# Nanobody variants against a chemoreceptor zinc-binding domain-containing protein

The target, a chemoreceptor zinc-binding domain-containing protein from Pseudomonadota: MSGLSTSAMDKRPFKGKGGSEGMSQWVLEWQHRNARALERVVRDMEAVAQESKRMPGSQWYLYLHSRKDTGQRFLMWRSYGARKHVHVSWDRMKAMLERMDASAREHYEEVNLMAQLLNAKEKAARTALNLANALLEGSEE

The starting binder, a 115-residue nanobody: QLQLVESGGGLVQAGGSMRLSCAASRNIVFGETGWHRQAPGKQRELVAKIVLTRIDYADSVKGRFTISRDNTKNTVYLQMNSLKVEDTAVYYCAALLLTSGKTYWGQGTQVTVSS

Folding the sequences together gives this model.
């Protein structure tokens, strides 16, 4: 060790390939945290989608969609149909749920709030992960 | 409204096992559900909770207690192994509903561990 034990006294930015190893490590830790968060959220999304299909007599289920262009994952409601299942908006479901008993309405409201929360968490984690990846790519030039 | 009914408590010798059940009046699979306990003269404390795929345990019970859920029966279980006298308490089932922001509690079931 050269005897200058604190890089705080040296205000120059680091140089060279991967120049700021401390900076790269900090961004790598951030990337890893968000990658794990994203994996966890997607696992929860898969569980919610699967459980929504197991409810007896259910007219609707949650489908986990994947966008090809961005990789974004999100839960969306679908209705069972004779030939194909179709997307249904939450607003439309709410109107139909008014004809059901309170227990059924409360169930779907609870599931929908969980789905909305998971969709928000996925977007936040994915956005942070993309930003971390961009920083790492820039530092490797 | 959500009702929770615990069962399965009683007297057990130290080192023994016991399984608690919590029956819910409606589906609770999509919310946070767990077990708390309150020993005489102490504050109620979290024992275990489950939210979808995530499970958390109090440090004092890790490796000895297992929480599980049967979604077809709206029932949450607490399997308690290697019981200690310190585990003696009233055990409460609790569930948090996101739409209300409220936690609902059962009436509790007594677990007594004798040496």

The site is helical and rich in acidic side chains. Target Asp44, Glu51, Glu106, Glu109 and Glu110 lie alongside a nonpolar surface formed by Val48, Val111, Leu113 and Met114. The nanobody's CDR1 initially meets target Val48, Glu51, Glu106, His107 and Val111, its CDR2 sits by Asp44 and Val48, and its CDR3 lies along the stretch from Glu109 to Met114.

Numbering runs sequentially along each chain and follows no antibody scheme. Nothing here is measured: structures and binding outcomes are both computational predictions. Each mutant is made from, and compared with, the best design so far, called the template.

## 1. L98G and T99V

The predicted verdict on L98G with T99V is that binding worsens, so the starting design remains the template.

In CDR3, Leu98 rests against target Glu110, Leu113 and Met114 and hydrogen bonds to Glu110 through its backbone. Its neighbour Thr99 bonds to the same glutamate through both backbone and side chain. Gly98 makes no lasting contact, and Val99, lacking the hydroxyl, touches only target Leu113. A new salt bridge from binder Arg26 to target Glu110 apparently cannot make up for the lost bonds and packing.

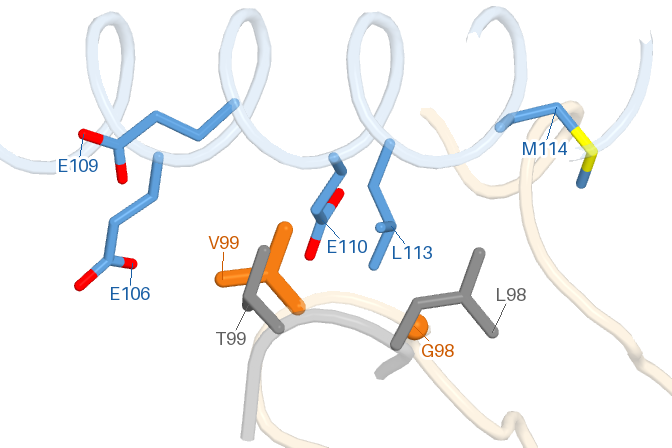
L98G and T99V near target Glu110, Leu113 and Met114, with old side chains in gray, new ones in orange and target residues in blue. In every panel, a dashed line is a polar contact in that particular model; the text counts only contacts that most of the models share.

## 2. R26S and L98D

The R26S, L98D mutant is predicted to bind far worse, and neither mutation is kept.

In the template, Arg26 of CDR1 hydrogen bonds to the backbone of target Glu106, while binder Leu98 lies against target Glu110, Leu113 and Met114. The mutant cannot be placed reliably on the target, so its contacts are unknown. An aspartate beside Glu110 would plausibly be repelled, but its effect cannot be separated from that of losing the arginine.

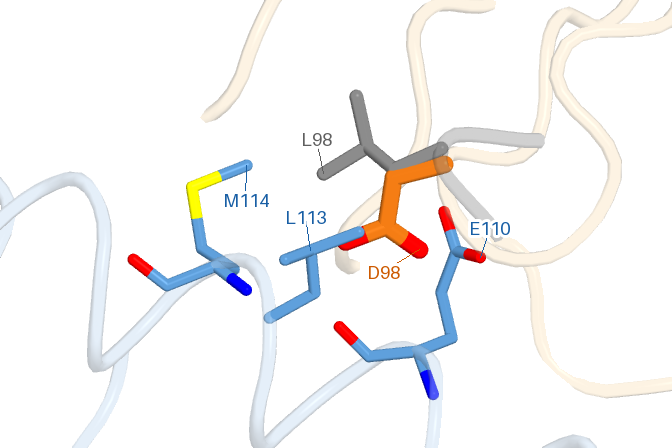
L98D, with the mutant laid onto the template's pose, beside target Glu110, Leu113 and Met114.

## 3. L52V and R54S

With L52V and R54S, the modelled interaction gains strength, and this mutant becomes the template.

Both CDR2 side chains shrink. Val52 still touches target Asp44 but exchanges Val48 for Met114. Ser54 gives up the arginine's salt bridge to target Asp44 and only grazes that residue and Arg40. Between them, binder Thr53 gains a backbone hydrogen bond to target Asp44 and leans on Arg43, while binder Phe30 trades target His107 for Met114. The smaller residues may let the loop settle into a position worth more than the salt bridge.

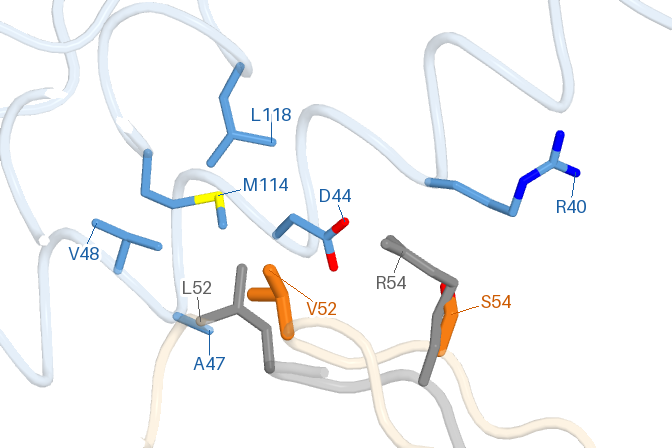
L52V and R54S with target Arg40, Asp44, Val48 and Met114.

## 4. T53H and L97R

T53H with L97R is probably indistinguishable from the template in computed binding, so the template stays.

His53 in CDR2 keeps the backbone hydrogen bond to target Asp44, loses the threonine's side-chain bond, and now lies against target Ala47. Arg97 in CDR3 contacts target Glu110, as the leucine does, and adds a salt bridge to Glu106. Binder Phe30 and Val52 also adjust their packing. Gains and losses may cancel, or an exposed salt bridge may simply be worth little.

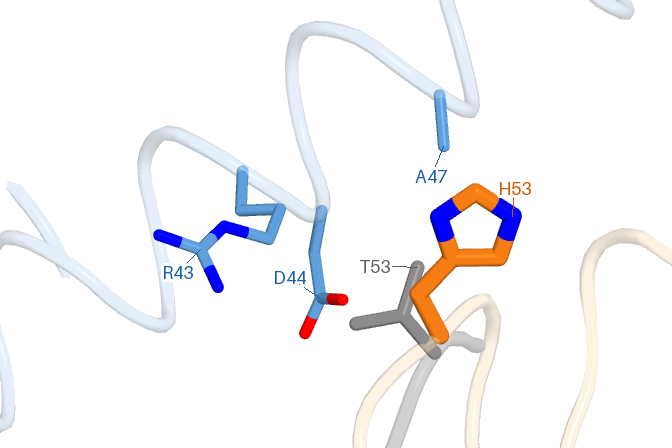
T53H beside target Arg43, Asp44 and Ala47.

## 5. V29A, F30I and G31L

For V29A, F30I and G31L together, predicted binding improves, and all three pass into the new template.

Within CDR1, Ala29 touches target Glu51, whereas the template's Val29 has no stable partner. Ile30 retains the phenylalanine's contacts with target Val48, Val111 and Met114 and swaps Glu51 for Glu110. Leu31 also reaches target Glu110, where glycine merely brushes Met114. The hydrogen bond to target Glu51 passes from framework Asn71 to Asn27 of CDR1. The loop seems to fit the helices better, though no single mutation can take the credit.

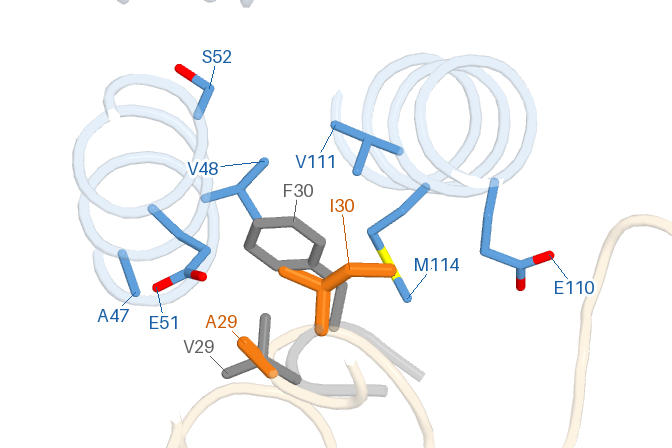
F30I and V29A among target Val48, Glu51, Glu110, Val111 and Met114.

## 6. A29K and V51H

The A29K, V51H mutant is expected to bind worse and is set aside.

Lys29 keeps the alanine's contact with target Glu51 and forms a salt bridge to it, but also brings its positive charge close to target Arg54. In CDR2, position 51 hardly reaches target Asp44 as either valine or histidine. Repulsion may offset the new salt bridge, or the histidine may disturb its own loop.

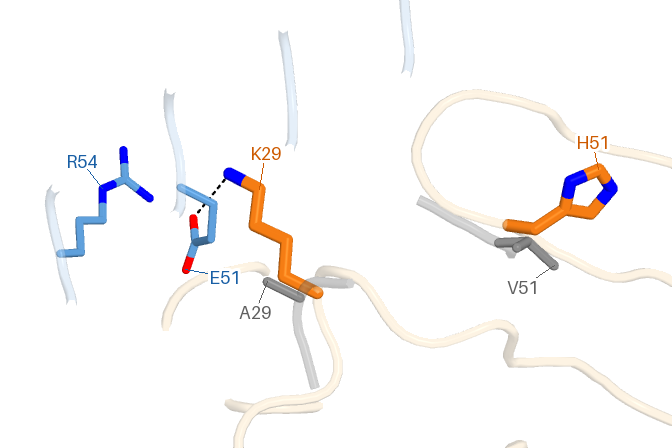
A29K and V51H with target Glu51 and Arg54.

## 7. T53F and T99S

The interaction made by the T53F, T99S mutant keeps about the same predicted strength, and the template is unchanged.

Like the earlier histidine, binder Phe53 preserves the backbone bond to target Asp44 and rests on Ala47. Ser99 loses the threonine's packing against target Glu109, Glu110 and Leu113, yet still bonds to Glu110 through backbone and hydroxyl. Binder Asn27 loses its bond to target Glu51. Set beside mutant 1, this suggests that hydrogen bonding matters more than packing at position 99, although neither mutant changes that position alone.

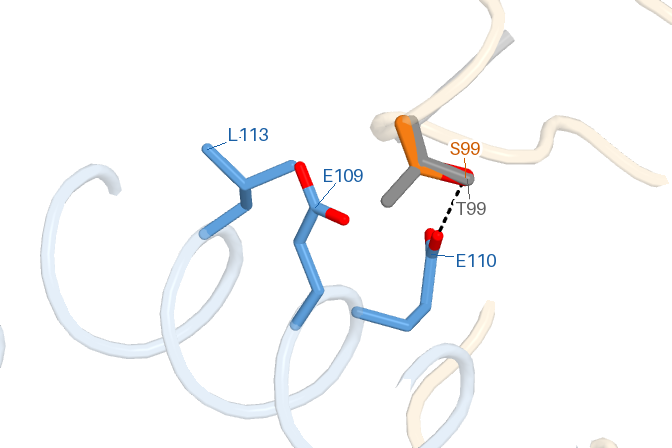
T99S beside target Glu109, Glu110 and Leu113.

## 8. I30F and L97R

I30F with L97R is computed to be looser than the template, so both are dropped.

Phe30 holds on to target Val48 and Val111 but contacts Glu51 and His107 in place of Glu110 and Met114. Binder Asn27 loses its own contacts with target Glu51 and His107. Arg97 only skims target Glu110 and forms no salt bridge this time. Since L97R is tolerated in mutant 4, suspicion falls on the ring displacing Asn27, though that comparison involves a different template.

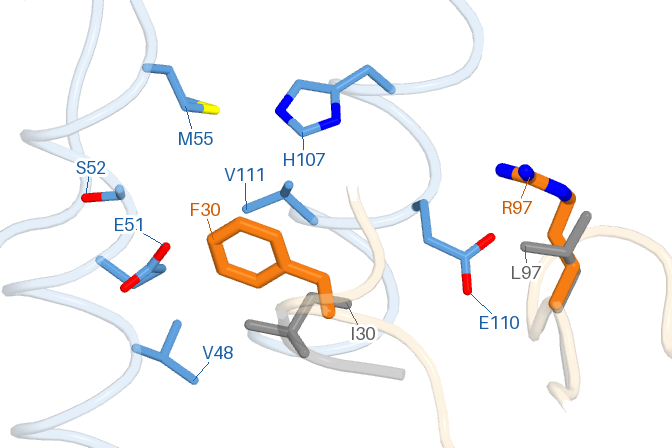
I30F and L97R with target Val48, Glu51, His107, Glu110 and Val111.

## 9. L98R

The verdict on L98R alone is that predicted binding holds steady, and the template keeps its leucine.

Arg98 maintains the backbone hydrogen bond to target Glu110 but gives up the packing against Leu113 and Met114. Binder Ile30 also loses touch with target Met114. The leucine's nonpolar contacts therefore look replaceable, at least by a long, positive side chain that may suit the acidic surroundings.

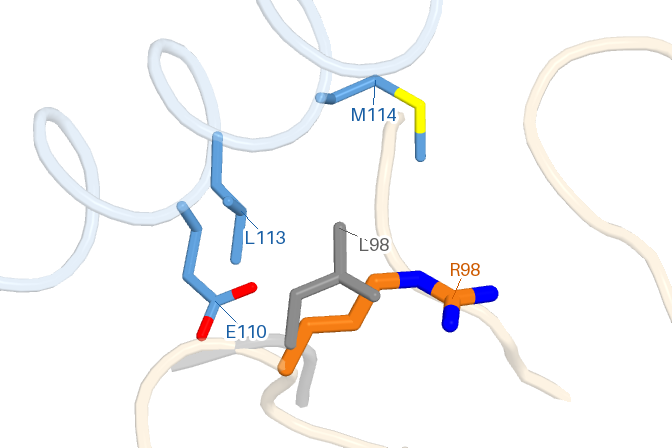
L98R near target Glu110, Leu113 and Met114.

## 10. R26L, V52Y and L98N

The mutant carrying R26L, V52Y and L98N is predicted to bind far worse and goes no further.

Leu26 forfeits the salt bridge that Arg26 makes to target Glu106 in this template. Tyr52 adds target Val48 and Leu118 to the valine's contacts, and Asn98 exchanges nonpolar packing for a side-chain bond to target Glu110. CDR1 rearranges too: Ile30 leaves target Glu110 and Met114, and Asn27 moves from target His107 to Arg54. The bulky tyrosine may be pushing CDR1 out of place, but any of the three mutations could contribute.

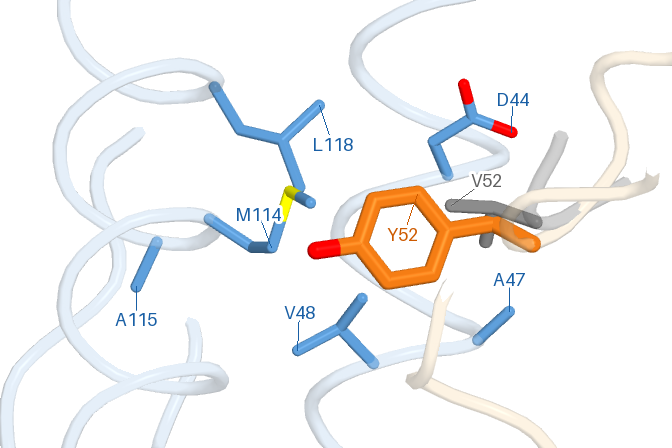
V52Y among target Asp44, Val48, Met114 and Leu118.

## 11. R26M

With R26M, the modelled interaction is about as strong as the template's, and the mutation is not adopted.

The salt bridge to target Glu106 disappears, and Met26 finds no consistent partner. That bridge appears to contribute little, as is common for charge pairs exposed to water. Its loss alone is thus unlikely to explain the large drop in mutant 10.

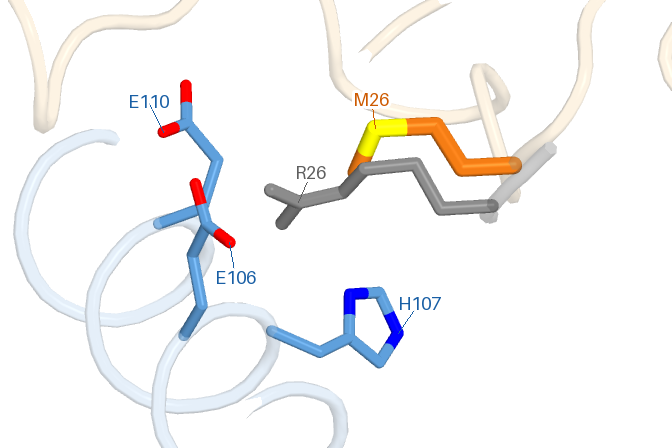
R26M with target Glu106, His107 and Glu110.

## 12. R26H, I30Y and L31Y

R26H, I30Y and L31Y together come out far looser in the prediction, leaving the template as it is.

His26 loses the salt bridge to target Glu106 and scarcely reaches Ser103. Tyr30 contacts target Val48, Glu51, His107 and Val111, as phenylalanine does in mutant 8, and hydrogen bonds to the backbone of target Glu51 and Ser52. However, it loses target Glu110 and Met114, and Tyr31 only brushes Glu110. Because position 26 tolerates losing its arginine, the two adjacent rings are the likelier cause.

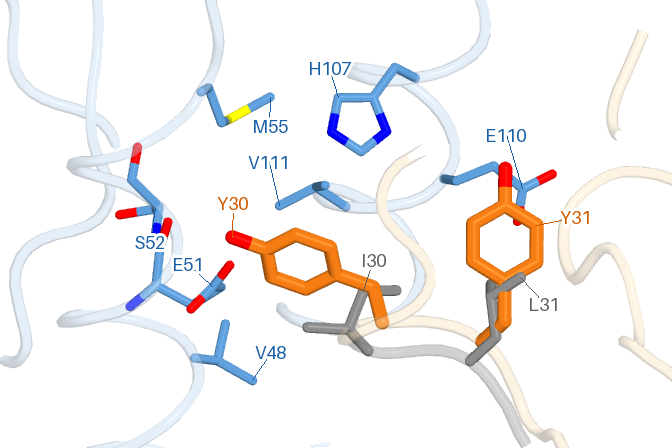
I30Y and L31Y with target Val48, Glu51, Ser52, His107, Glu110 and Val111.

## 13. L96F

For L96F, predicted binding improves, and the mutant becomes the template.

This CDR3 position makes only glancing contact with target Glu110, whether as leucine or phenylalanine, so the contacts do not explain the gain. The ring might support the binder's own loops, but that is conjecture.

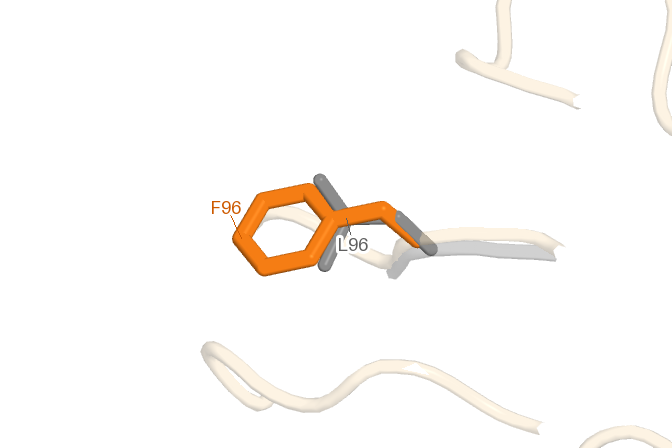
L96F, with no target residue close enough to be drawn.

## 14. I30F, V52L and T53H

The I30F, V52L, T53H mutant is expected to bind worse, and the template stands.

Phe30 spreads toward target Ser52, Met55 and His107 and again abandons Glu110 and Met114. Leu52 keeps target Asp44 and Val48 but also loses Met114. His53 rests on target Ala47 without the threonine's hydrogen bonds to Asp44. Although framework Asn71 regains its bond to target Glu51, the poorer hold on Met114 and Asp44 plausibly outweighs it.

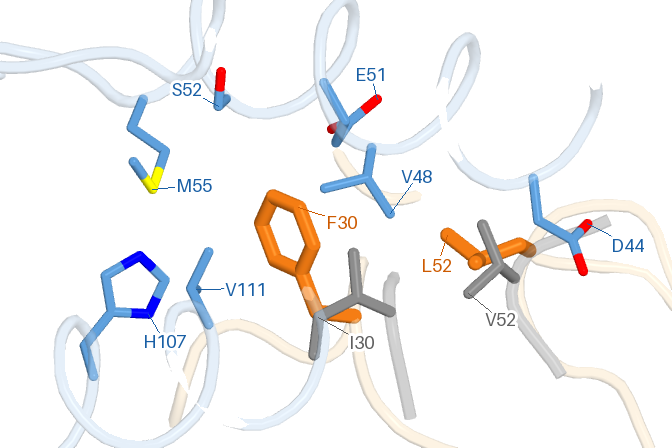
I30F and V52L with target Asp44, Val48, Glu51, Met55, His107 and Val111.

## 15. N27G, S54N and L97D

With N27G, S54N and L97D, the interaction loses a great deal of predicted strength, and none of the three is kept.

Gly27 loses the asparagine's contacts with target Glu51 and His107, while Asn54 gains packing against target Arg40 and a hydrogen bond to Asp44. Asp97 replaces a leucine resting on target Glu110 with a negative charge close to both Glu106 and Glu110. Binder Leu98 and Thr99 lose their backbone bonds to that same Glu110, which now pairs with binder Arg26. Repulsion probably dislodges CDR3, and the loss of Asn27 may add to the cost.

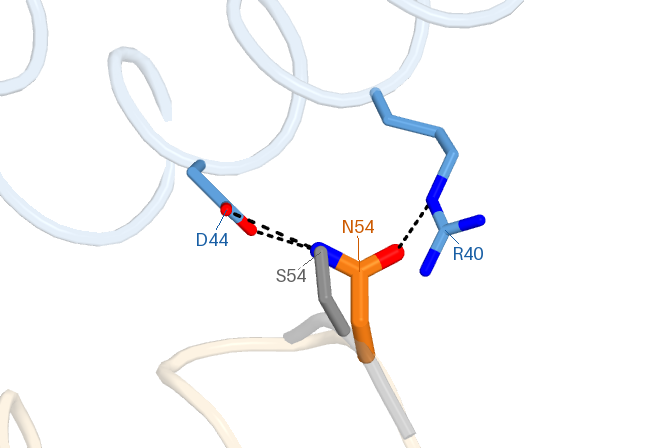
S54N beside target Arg40 and Asp44.

## The final design and what the target favors

The best design overall is mutant 13, which carries V29A, F30I, G31L, L52V, R54S and L96F. It is predicted to bind far better than the start, and its interface is modelled with confidence.

Its sequence: QLQLVESGGGLVQAGGSMRLSCAASRNIAILETGWHRQAPGKQRELVAKIVVTSIDYADSVKGRFTISRDNTKNTVYLQMNSLKVEDTAVYYCAAFLLTSGKTYWGQGTQVTVSS

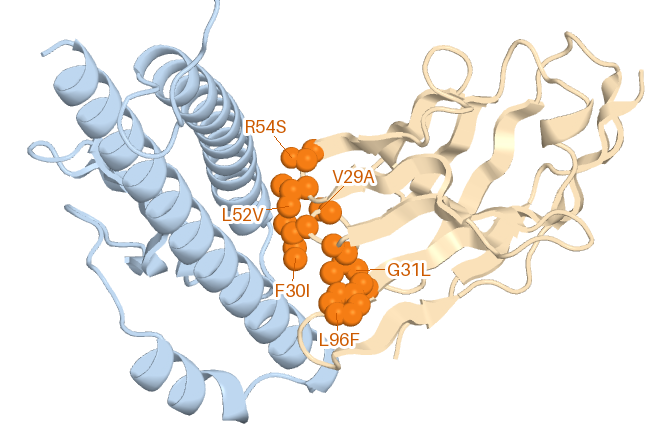
The whole final complex, with the target in pale blue, the binder in pale orange and side chains that differ from the start as orange spheres.

In CDR3, the predictions favor holding target Glu110 through the backbone of residues 98 and 99 and a hydroxyl at 99, from threonine or serine. Leucine or arginine serves at 98. Phenylalanine is preferred to leucine at 96, despite hardly meeting the target.

In CDR1 and CDR2, they favor aliphatic side chains, which here arrive in groups: Ile30 and Val52 over target Val48 and Met114, Leu31 against target Glu110, and Ala29 against target Glu51, to which binder Asn27 hydrogen bonds. Position 53 accepts larger residues in the mutants that preserve its backbone bond to target Asp44. A small serine suffices at binder position 54, and the salt bridge from position 26 is dispensable.

The combinations to avoid are those that put an acid at binder position 97 or 98, replace the aliphatic residues at 30, 31 or 52 with aromatic rings, or break the CDR3 hydrogen bonds to target Glu110. Acidic as this site is, no mutant that adds a salt bridge improves predicted binding. The predictions instead favor well-fitted nonpolar packing and intact backbone hydrogen bonds to the target's carboxylates.